# A nanobody against a Lacticaseibacillus DUF2187 protein

The nanobody covers a patch of strands and neighboring loops on the DUF2187 domain-containing protein from Lacticaseibacillus. The strands present mostly hydrophobic side chains, with one glutamate among them, and the loops add aspartates and histidines. Every structure and every effect on binding described here is a computed prediction, with no measurement behind it.

Target sequence: MDAITRDAIVACAANGNMEHDFIGQVVKVYENSALVQILEHHADDRMNARELLHQVVISLRQMTVMTPGRPAEEEAAEALESVG

Starting nanobody: QVQLVESGGGSVQAGGSLRLSCAASGSTSRILTLGWFRQAPGKEREGVAALKPVISRTYYADSVKGRFTVSLDNAKNTVYLQMNSLKPEDTALYYCAADIRYGRNVLDPGNVDYWGQGTQVTVSA

Predicted starting complex, target first:
Amino acid sequence: MDAITRDAIVACAANGNMEHDFIGQVVKVYENSALVQILEHHADDRMNARELLHQVVISLRQMTVMTPGRPAEEEAAEALESVG
Amino acid sequence: QVQLVESGGGSVQAGGSLRLSCAASGSTSRILTLGWFRQAPGKEREGVAALKPVISRTYYADSVKGRFTVSLDNAKNTVYLQMNSLKPEDTALYYCAADIRYGRNVLDPGNVDYWGQGTQVTVSA
Repeated sequence: MDAITRDAIVACAANGNMEHDFIGQVVKVYENSALVQILEHHADDRMNARELLHQVVISLRQMTVMTPGRPAEEEAAEALESVG
Repeated sequence: QVQLVESGGGSVQAGGSLRLSCAASGSTSRILTLGWFRQAPGKEREGVAALKPVISRTYYADSVKGRFTVSLDNAKNTVYLQMNSLKPEDTALYYCAADIRYGRNVLDPGNVDYWGQGTQVTVSA
């Protein structure tokens, strides 16, 4: 299983805010969840996605990496530079 | 390591119907797009129809819209192309295709990651 890191393309399971599975890109990873930019969604979720401003925090257990994001070591290095 | 095996090709008269099947196997969990392309003699390979399984969205070339339907049986990892109202210009070698990379035009053959071997469809006048 690929690590969930920033910029990964993920398949996200339907939840209380989205009625169907959707495709997103990881914006920021937390301990048990991630902020995901909604990229594509089922036609029936158009208004739901719009109400969420195309961003949702979703559990890591509800997503599957489709396209790997930044390597963990590279992401850590970039994060230090940004803070510094 | 995705393998795609097409079937269902054949010969039919104009106005007829055919249903193509494509069984996907191997590392299929990362497939973002499954689709159908075709290549007529002397022409470039062109996109016909595609779907994105995660979001249940389908895409069609204008030349086949309303006549062809792409669908997926997730339990069998099999994508289908139902071709109705066939015309002689639909004659081509039809290829199943899979894409594992996001952000690409789903009907662009240059963006396909895995191809099947193709199945011939011949539509006579």

Numbering is sequential along each chain and follows no antibody scheme. At the start, the binder's CDR1 reaches target D2 and M66, CDR2 lies across target F22, I23 and E40, and CDR3 meets target I9, I23, L39 and E40. All swaps are in the binder, and each trial is made from and compared with the baseline, the best design up to that point.

## The rim near target D2 and H41

Trial 1, S29N+R57G, ranks about level with the baseline. In CDR1, binder position 29 only grazes target M66 as either serine or asparagine. In CDR2, R57 donates a hydrogen bond to the backbone of target H41, while glycine makes no lasting contact. That bond appears dispensable, perhaps because water can replace it. Neither swap is kept.

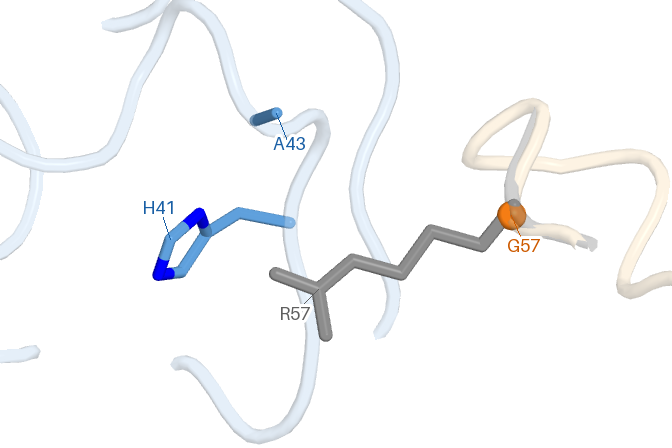
R57G beside target H41 and A43, with the old side chain in gray, the new one in orange and target residues in blue. In every panel, a dashed line is a polar contact in that particular model; the description keeps to bonds found in a majority of the models.

In trial 2, R30K+Y59W+I100L, predicted affinity is essentially unchanged. The binder's R30, in CDR1, forms a salt bridge with target D2, hydrogen-bonds to the backbone of target M66 and rests against target P68. Lysine retains the positive charge and only the salt bridge. The other swaps are marginal to the interface: position 59 in CDR2 brushes target E40, and position 100 in CDR3 brushes target M66 and T67, both before and after. The baseline stays.

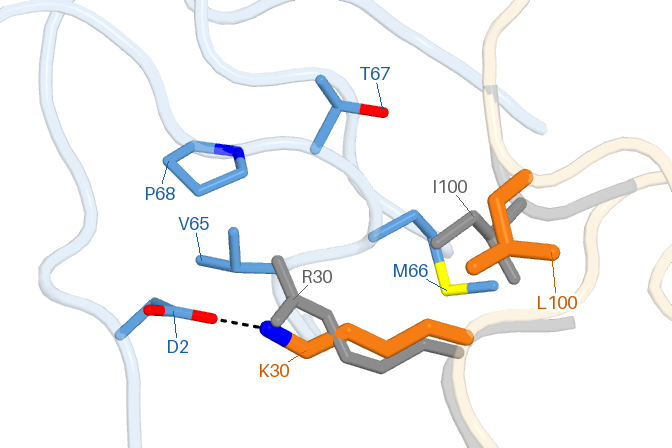
R30K and I100L with target D2, V65, M66, T67 and P68.

Trial 3 combines R30K+R57S, and the predicted effect is neutral. Binder K30 again keeps just the salt bridge to target D2, and the short S57 gives up the hydrogen bond to target H41. This suggests that a positive charge is enough at 30 and that little depends on the arginine at 57. The starting design remains the baseline.

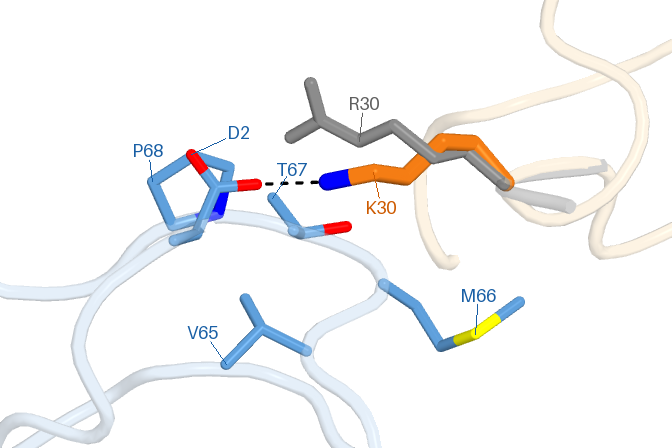
R30K with target D2, V65, M66, T67 and P68.

## The strand face around target I23

Trial 4, I31V+V54S, ranks far worse. Binder I31 in CDR1 has only a glancing contact with target M66, whereas V54 in CDR2 nestles against target A11, D21, F22 and I23. The variant cannot be placed on the target with confidence, so its contacts are unknown. A small polar serine on this largely hydrophobic patch is the likelier cause, although the two swaps are not separated. Both are dropped.

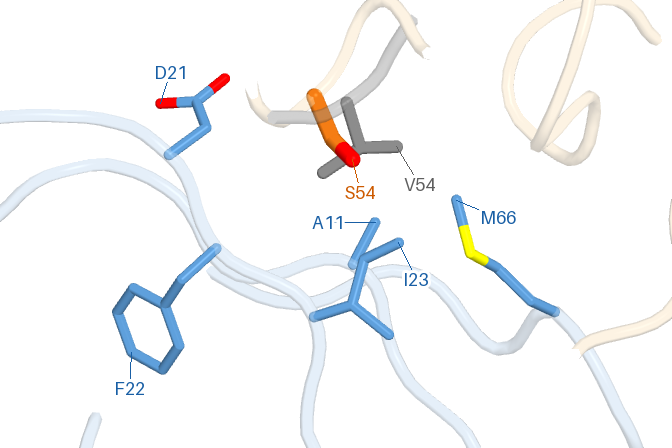
V54S with target A11, D21, F22, I23 and M66.

Y102N, alone in trial 5, is predicted to weaken binding. The binder's Y102, in CDR3, lays its ring against target I9, I23, L39 and E40 and hydrogen-bonds to that glutamate. With asparagine, no reliable binding position emerges. An amide can form hydrogen bonds, but it probably lacks the reach and broad nonpolar face that let tyrosine serve both kinds of neighbor. Tyrosine stays.

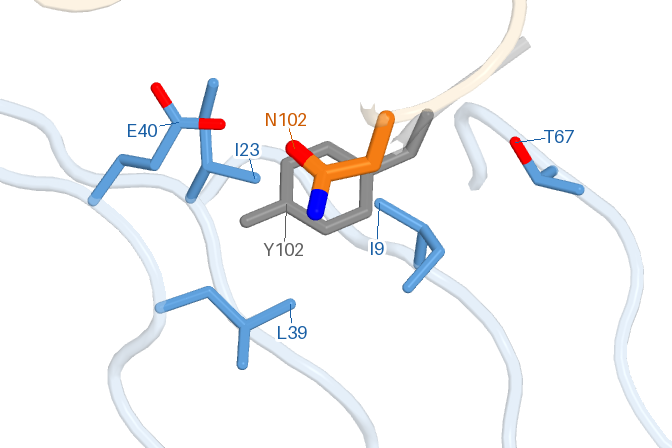
Y102N with target I9, I23, L39, E40 and T67.

For trial 6, L32E+Y102M, predicted affinity is much lower. In the baseline, binder L32 in CDR1 sits against target M66, and the variant has no trustworthy bound structure. Glutamate would put a charge beside a nonpolar methionine. At 102, methionine is hydrophobic but has neither a flat ring nor a hydroxyl for target E40. Either change could account for the loss, and neither is kept.

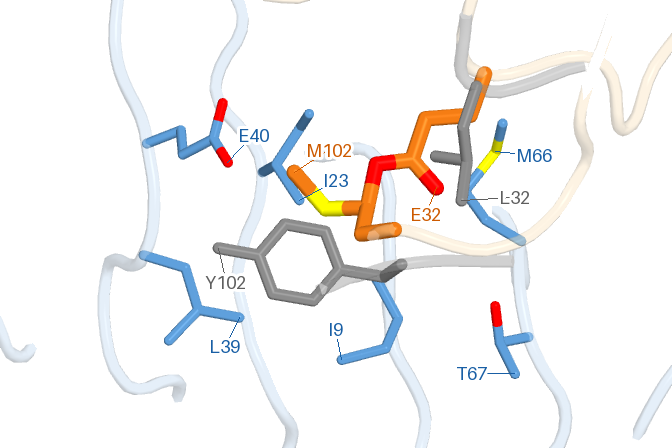
Y102M and L32E, laid onto the earlier design's pose, with target I9, I23, L39, E40, M66 and T67.

Trial 7, I31V+R57F+Y102F, is computed to be unfavorable. The swaps shorten a CDR1 side chain that skims target M66, remove the CDR2 donor to target H41 and take the hydroxyl off binder Y102. The variant's placement is too uncertain to show new contacts. Since R57 was replaced earlier without evident cost, the lost bond to target E40 is a reasonable suspect. However, I31V also appeared in the unfavorable trial 4, and a ring at 57 may bring problems of its own. The baseline is unchanged.

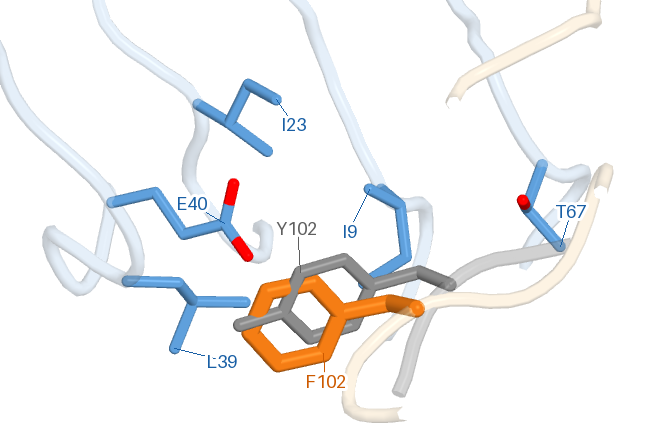
Y102F with target I9, I23, L39, E40 and T67.

## CDR3 and the neighboring loops

In trial 8, R104K is predicted to strengthen binding. This CDR3 position makes no persistent contact with the target as either arginine or lysine, and the charge is the same. The gain belongs to this single swap, but the contacts do not explain it. R104K is carried into the new baseline.

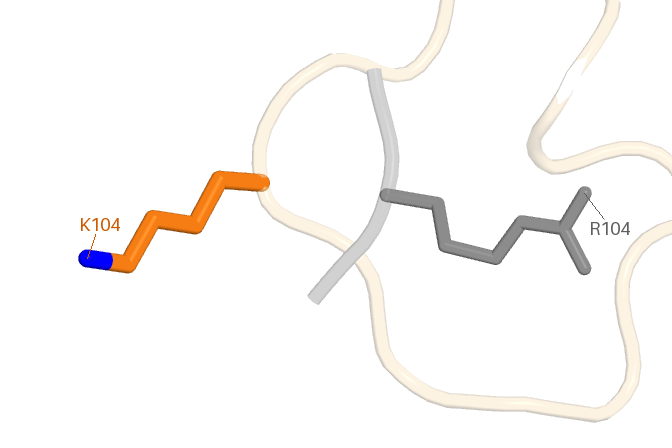
R104K, with no target residue near enough to be drawn.

Trial 9 introduces R30D+L32D+I55K, and the predicted effect is strongly negative. In the current baseline, binder R30 lies only loosely near target D2, V65, M66 and P68. Binder L32 rests on target M66, and I55 in CDR2 fits against target F22, I23, E40 and H41. No dependable complex is predicted for the variant. D30 would face a like charge in target D2, while D32 and K55 would put charges where nonpolar side chains were packed. Any of these could contribute, and all are discarded.

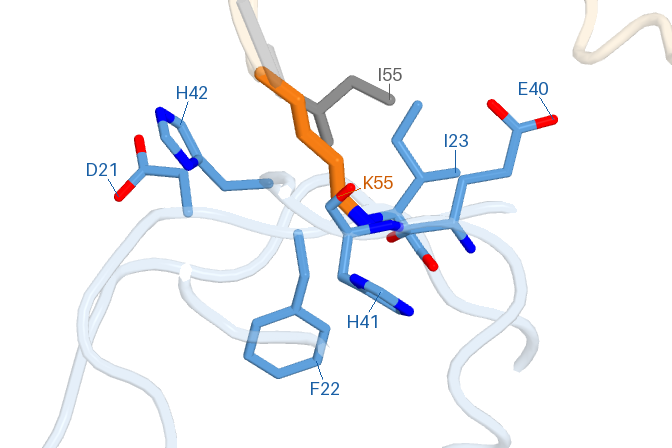
I55K, laid onto the earlier design's pose, with target D21, F22, I23, E40, H41 and H42.

S29P+D108N, trial 10, ranks worse than the baseline. Binder position 29 in CDR1 still just grazes target M66, and position 108 in CDR3 has no stable target contact in either form, so the contacts offer no explanation. Proline restricts the backbone and asparagine removes a charge, and either might alter the shape of a loop. The pair is not adopted.

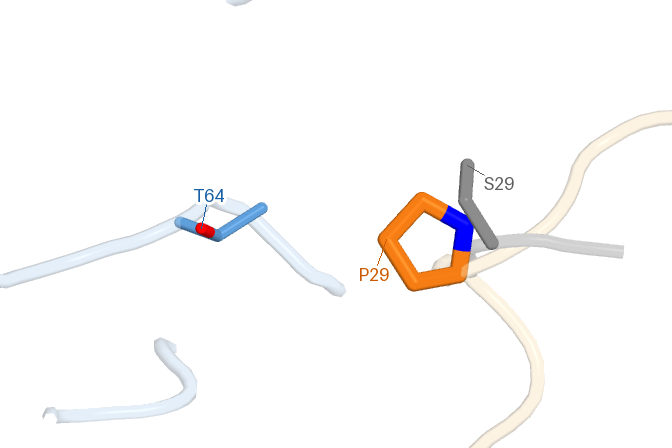
S29P beside target T64.

## Contacts with target M66 and T67

Trial 11, V54I+R57G+G103T, is computed to be favorable. In CDR2, the longer I54 keeps valine's contacts with target A11, F22 and I23 and reaches target M66, while losing touch with target D21. G57 gives up the bond to target H41, and position 103 in CDR3 stays clear of the target as glycine or threonine. Binder Y102 also loses its contact with target I23. Fuller hydrophobic packing at 54 is a plausible source of the gain, particularly as R57G was part of a neutral pair earlier, but T103 could also help by shaping CDR3. All three swaps enter the baseline.

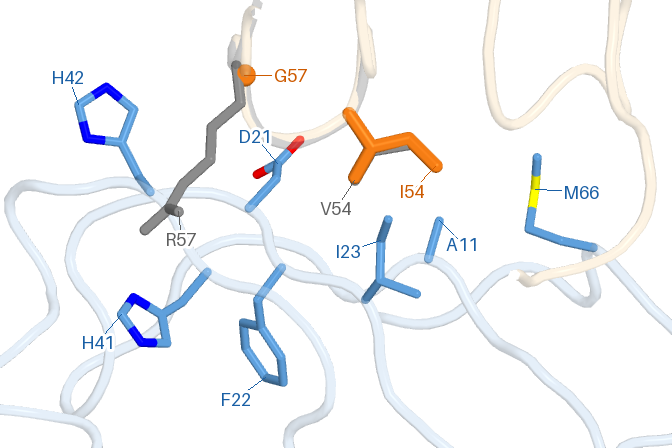
V54I and R57G with target A11, D21, F22, I23, H41, H42 and M66.

With L32F+S56F+R101Y in trial 12, predicted affinity is far lower. Each aromatic ring actually adds contact. In CDR1, F32 touches target I9 and I23 as well as M66. In CDR2, F56 leans on target H42, and in CDR3, Y101 leans on target T67, residues that the old side chains only skimmed. Meanwhile, the backbone hydrogen bond that binder I100 makes to target T67 in this baseline disappears. The added bulk may push CDR3 out of place, and more contact evidently need not mean a better fit. None of the swaps is kept.

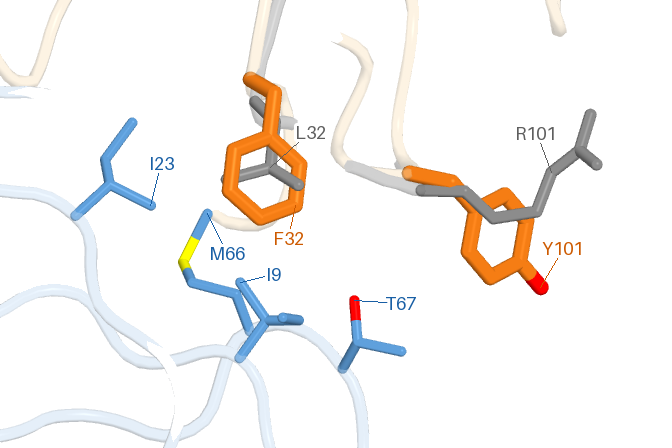
L32F and R101Y with target I9, I23, M66 and T67.

For trial 13, R30K+D99M, the predicted effect is positive. Binder R30 has a salt bridge to target D2 in this baseline. K30 preserves it, adds a hydrogen bond to the backbone of target V65 and lies against target M66. Position 99 in CDR3 has no steady contact before or after, yet its loop engages more closely: binder Y102 regains target I23, and binder K104 hydrogen-bonds to the backbone of target L39. R30K gave no gain in its earlier combinations, so M99 may be helping CDR3 settle, or the lysine may suit the updated baseline better. The trial cannot tell these apart, and both swaps are carried forward.

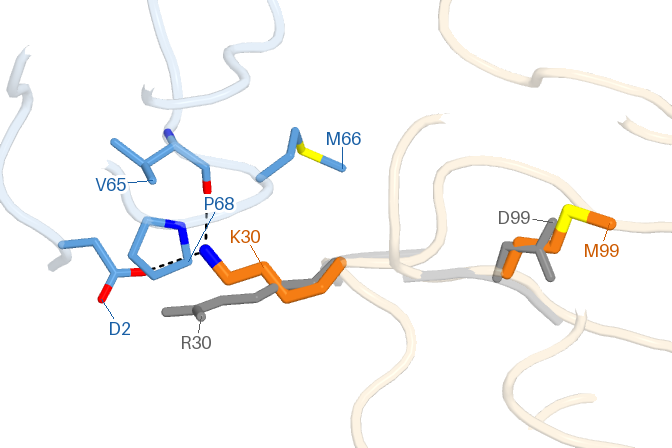
R30K and D99M with target D2, V65, M66 and P68.

## The surface around target L39 and E40

Trial 14, S56M+I100V+Y102A, is predicted to weaken binding severely. Binder S56 in CDR2 has only slight contact with target H42. In CDR3, I100 bonds to target T67 through its backbone, which valine could do in principle. Alanine at 102, however, removes both the ring and the hydroxyl, making it the most likely cause. The variant has no convincing placement against which to check this, and the baseline stands.

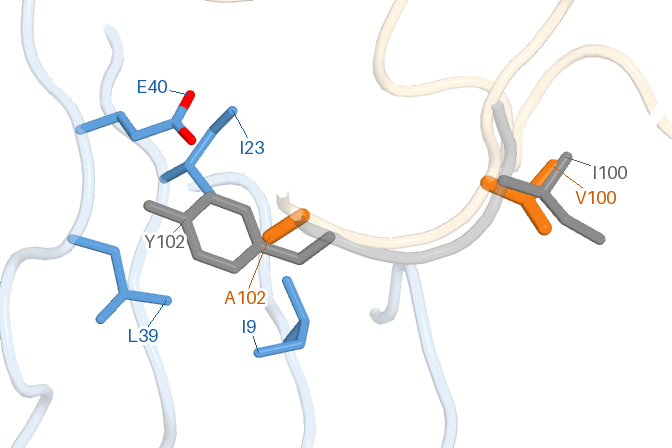
Y102A and I100V with target I9, I23, L39 and E40.

The pair S56N+Y102W in trial 15 ranks much worse. Binder N56 brushes target H42 as the serine did. W102 still lies against target I9, L39 and E40, but loses target I23 and the hydrogen bond to E40. Nearby, binder K104 loses its bond to the backbone of target L39, along with the salt bridge it makes to target E40 in the baseline. The larger ring probably fits differently and disturbs its neighbor, which suggests that aromatic character is not enough at 102. Both swaps are set aside.

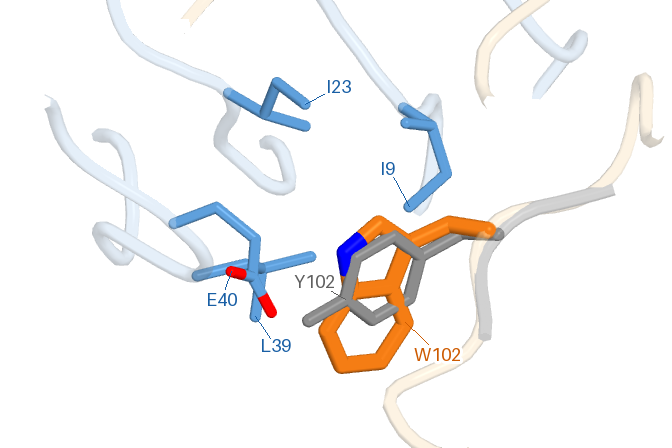
Y102W with target I9, I23, L39 and E40.

Trial 16, S56G+Y102K, is computed to be highly unfavorable. Glycine removes a CDR2 side chain that scarcely meets target H42, and lysine replaces the CDR3 tyrosine. The variant's position on the target is unresolved. Lysine could in principle pair with target E40, but a flexible, charged chain is probably a poor substitute for a ring against target I9, I23 and L39. The baseline is retained.

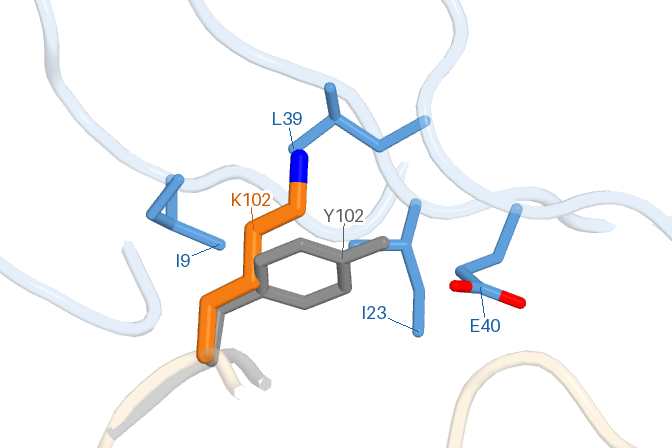
Y102K, laid onto the earlier design's pose, with target I9, I23, L39 and E40.

## The resulting interface

The best design comes from trial 13 and carries R30K+V54I+R57G+D99M+G103T+R104K. It ranks far better than the start, and its interface is predicted with confidence.

Final nanobody: QVQLVESGGGSVQAGGSLRLSCAASGSTSKILTLGWFRQAPGKEREGVAALKPIISGTYYADSVKGRFTVSLDNAKNTVYLQMNSLKPEDTALYYCAAMIRYTKNVLDPGNVDYWGQGTQVTVSA

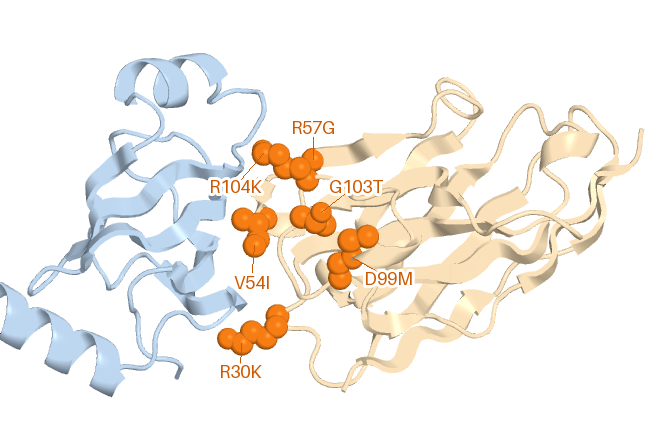
The whole final complex, with the target in pale blue, the binder in pale orange and side chains that differ from the start as orange spheres.

The predictions favor medium-sized aliphatic side chains over the target's hydrophobic strands. Binder L32 covers target M66, I54 spans target A11, D21, F22, I23 and M66, and I55 meets target F22, I23, E40 and H41. At binder position 102 they favor tyrosine, whose ring covers target I9, I23 and L39 while its hydroxyl bonds to target E40. Every variant that replaced it ranks worse, although only asparagine was tried alone.

Around this core, the modelled interface pairs positive charges with the target's acids: binder K30 with target D2, and binder K52 and K104 with target E40. Hydrogen bonds to the target complete it, from binder K30 to the V65 backbone, from binder K104 to the L39 backbone and from the backbone of binder I100 to T67. Binder position 57 appears not to need its arginine, while M99 and T103 arrived in favorable combinations without steady contacts of their own.

On the evidence of combined swaps, the predictions argue against polar or charged side chains at binder positions 32, 54 and 55, an acid facing target D2, and adding several bulky rings around the interface at once.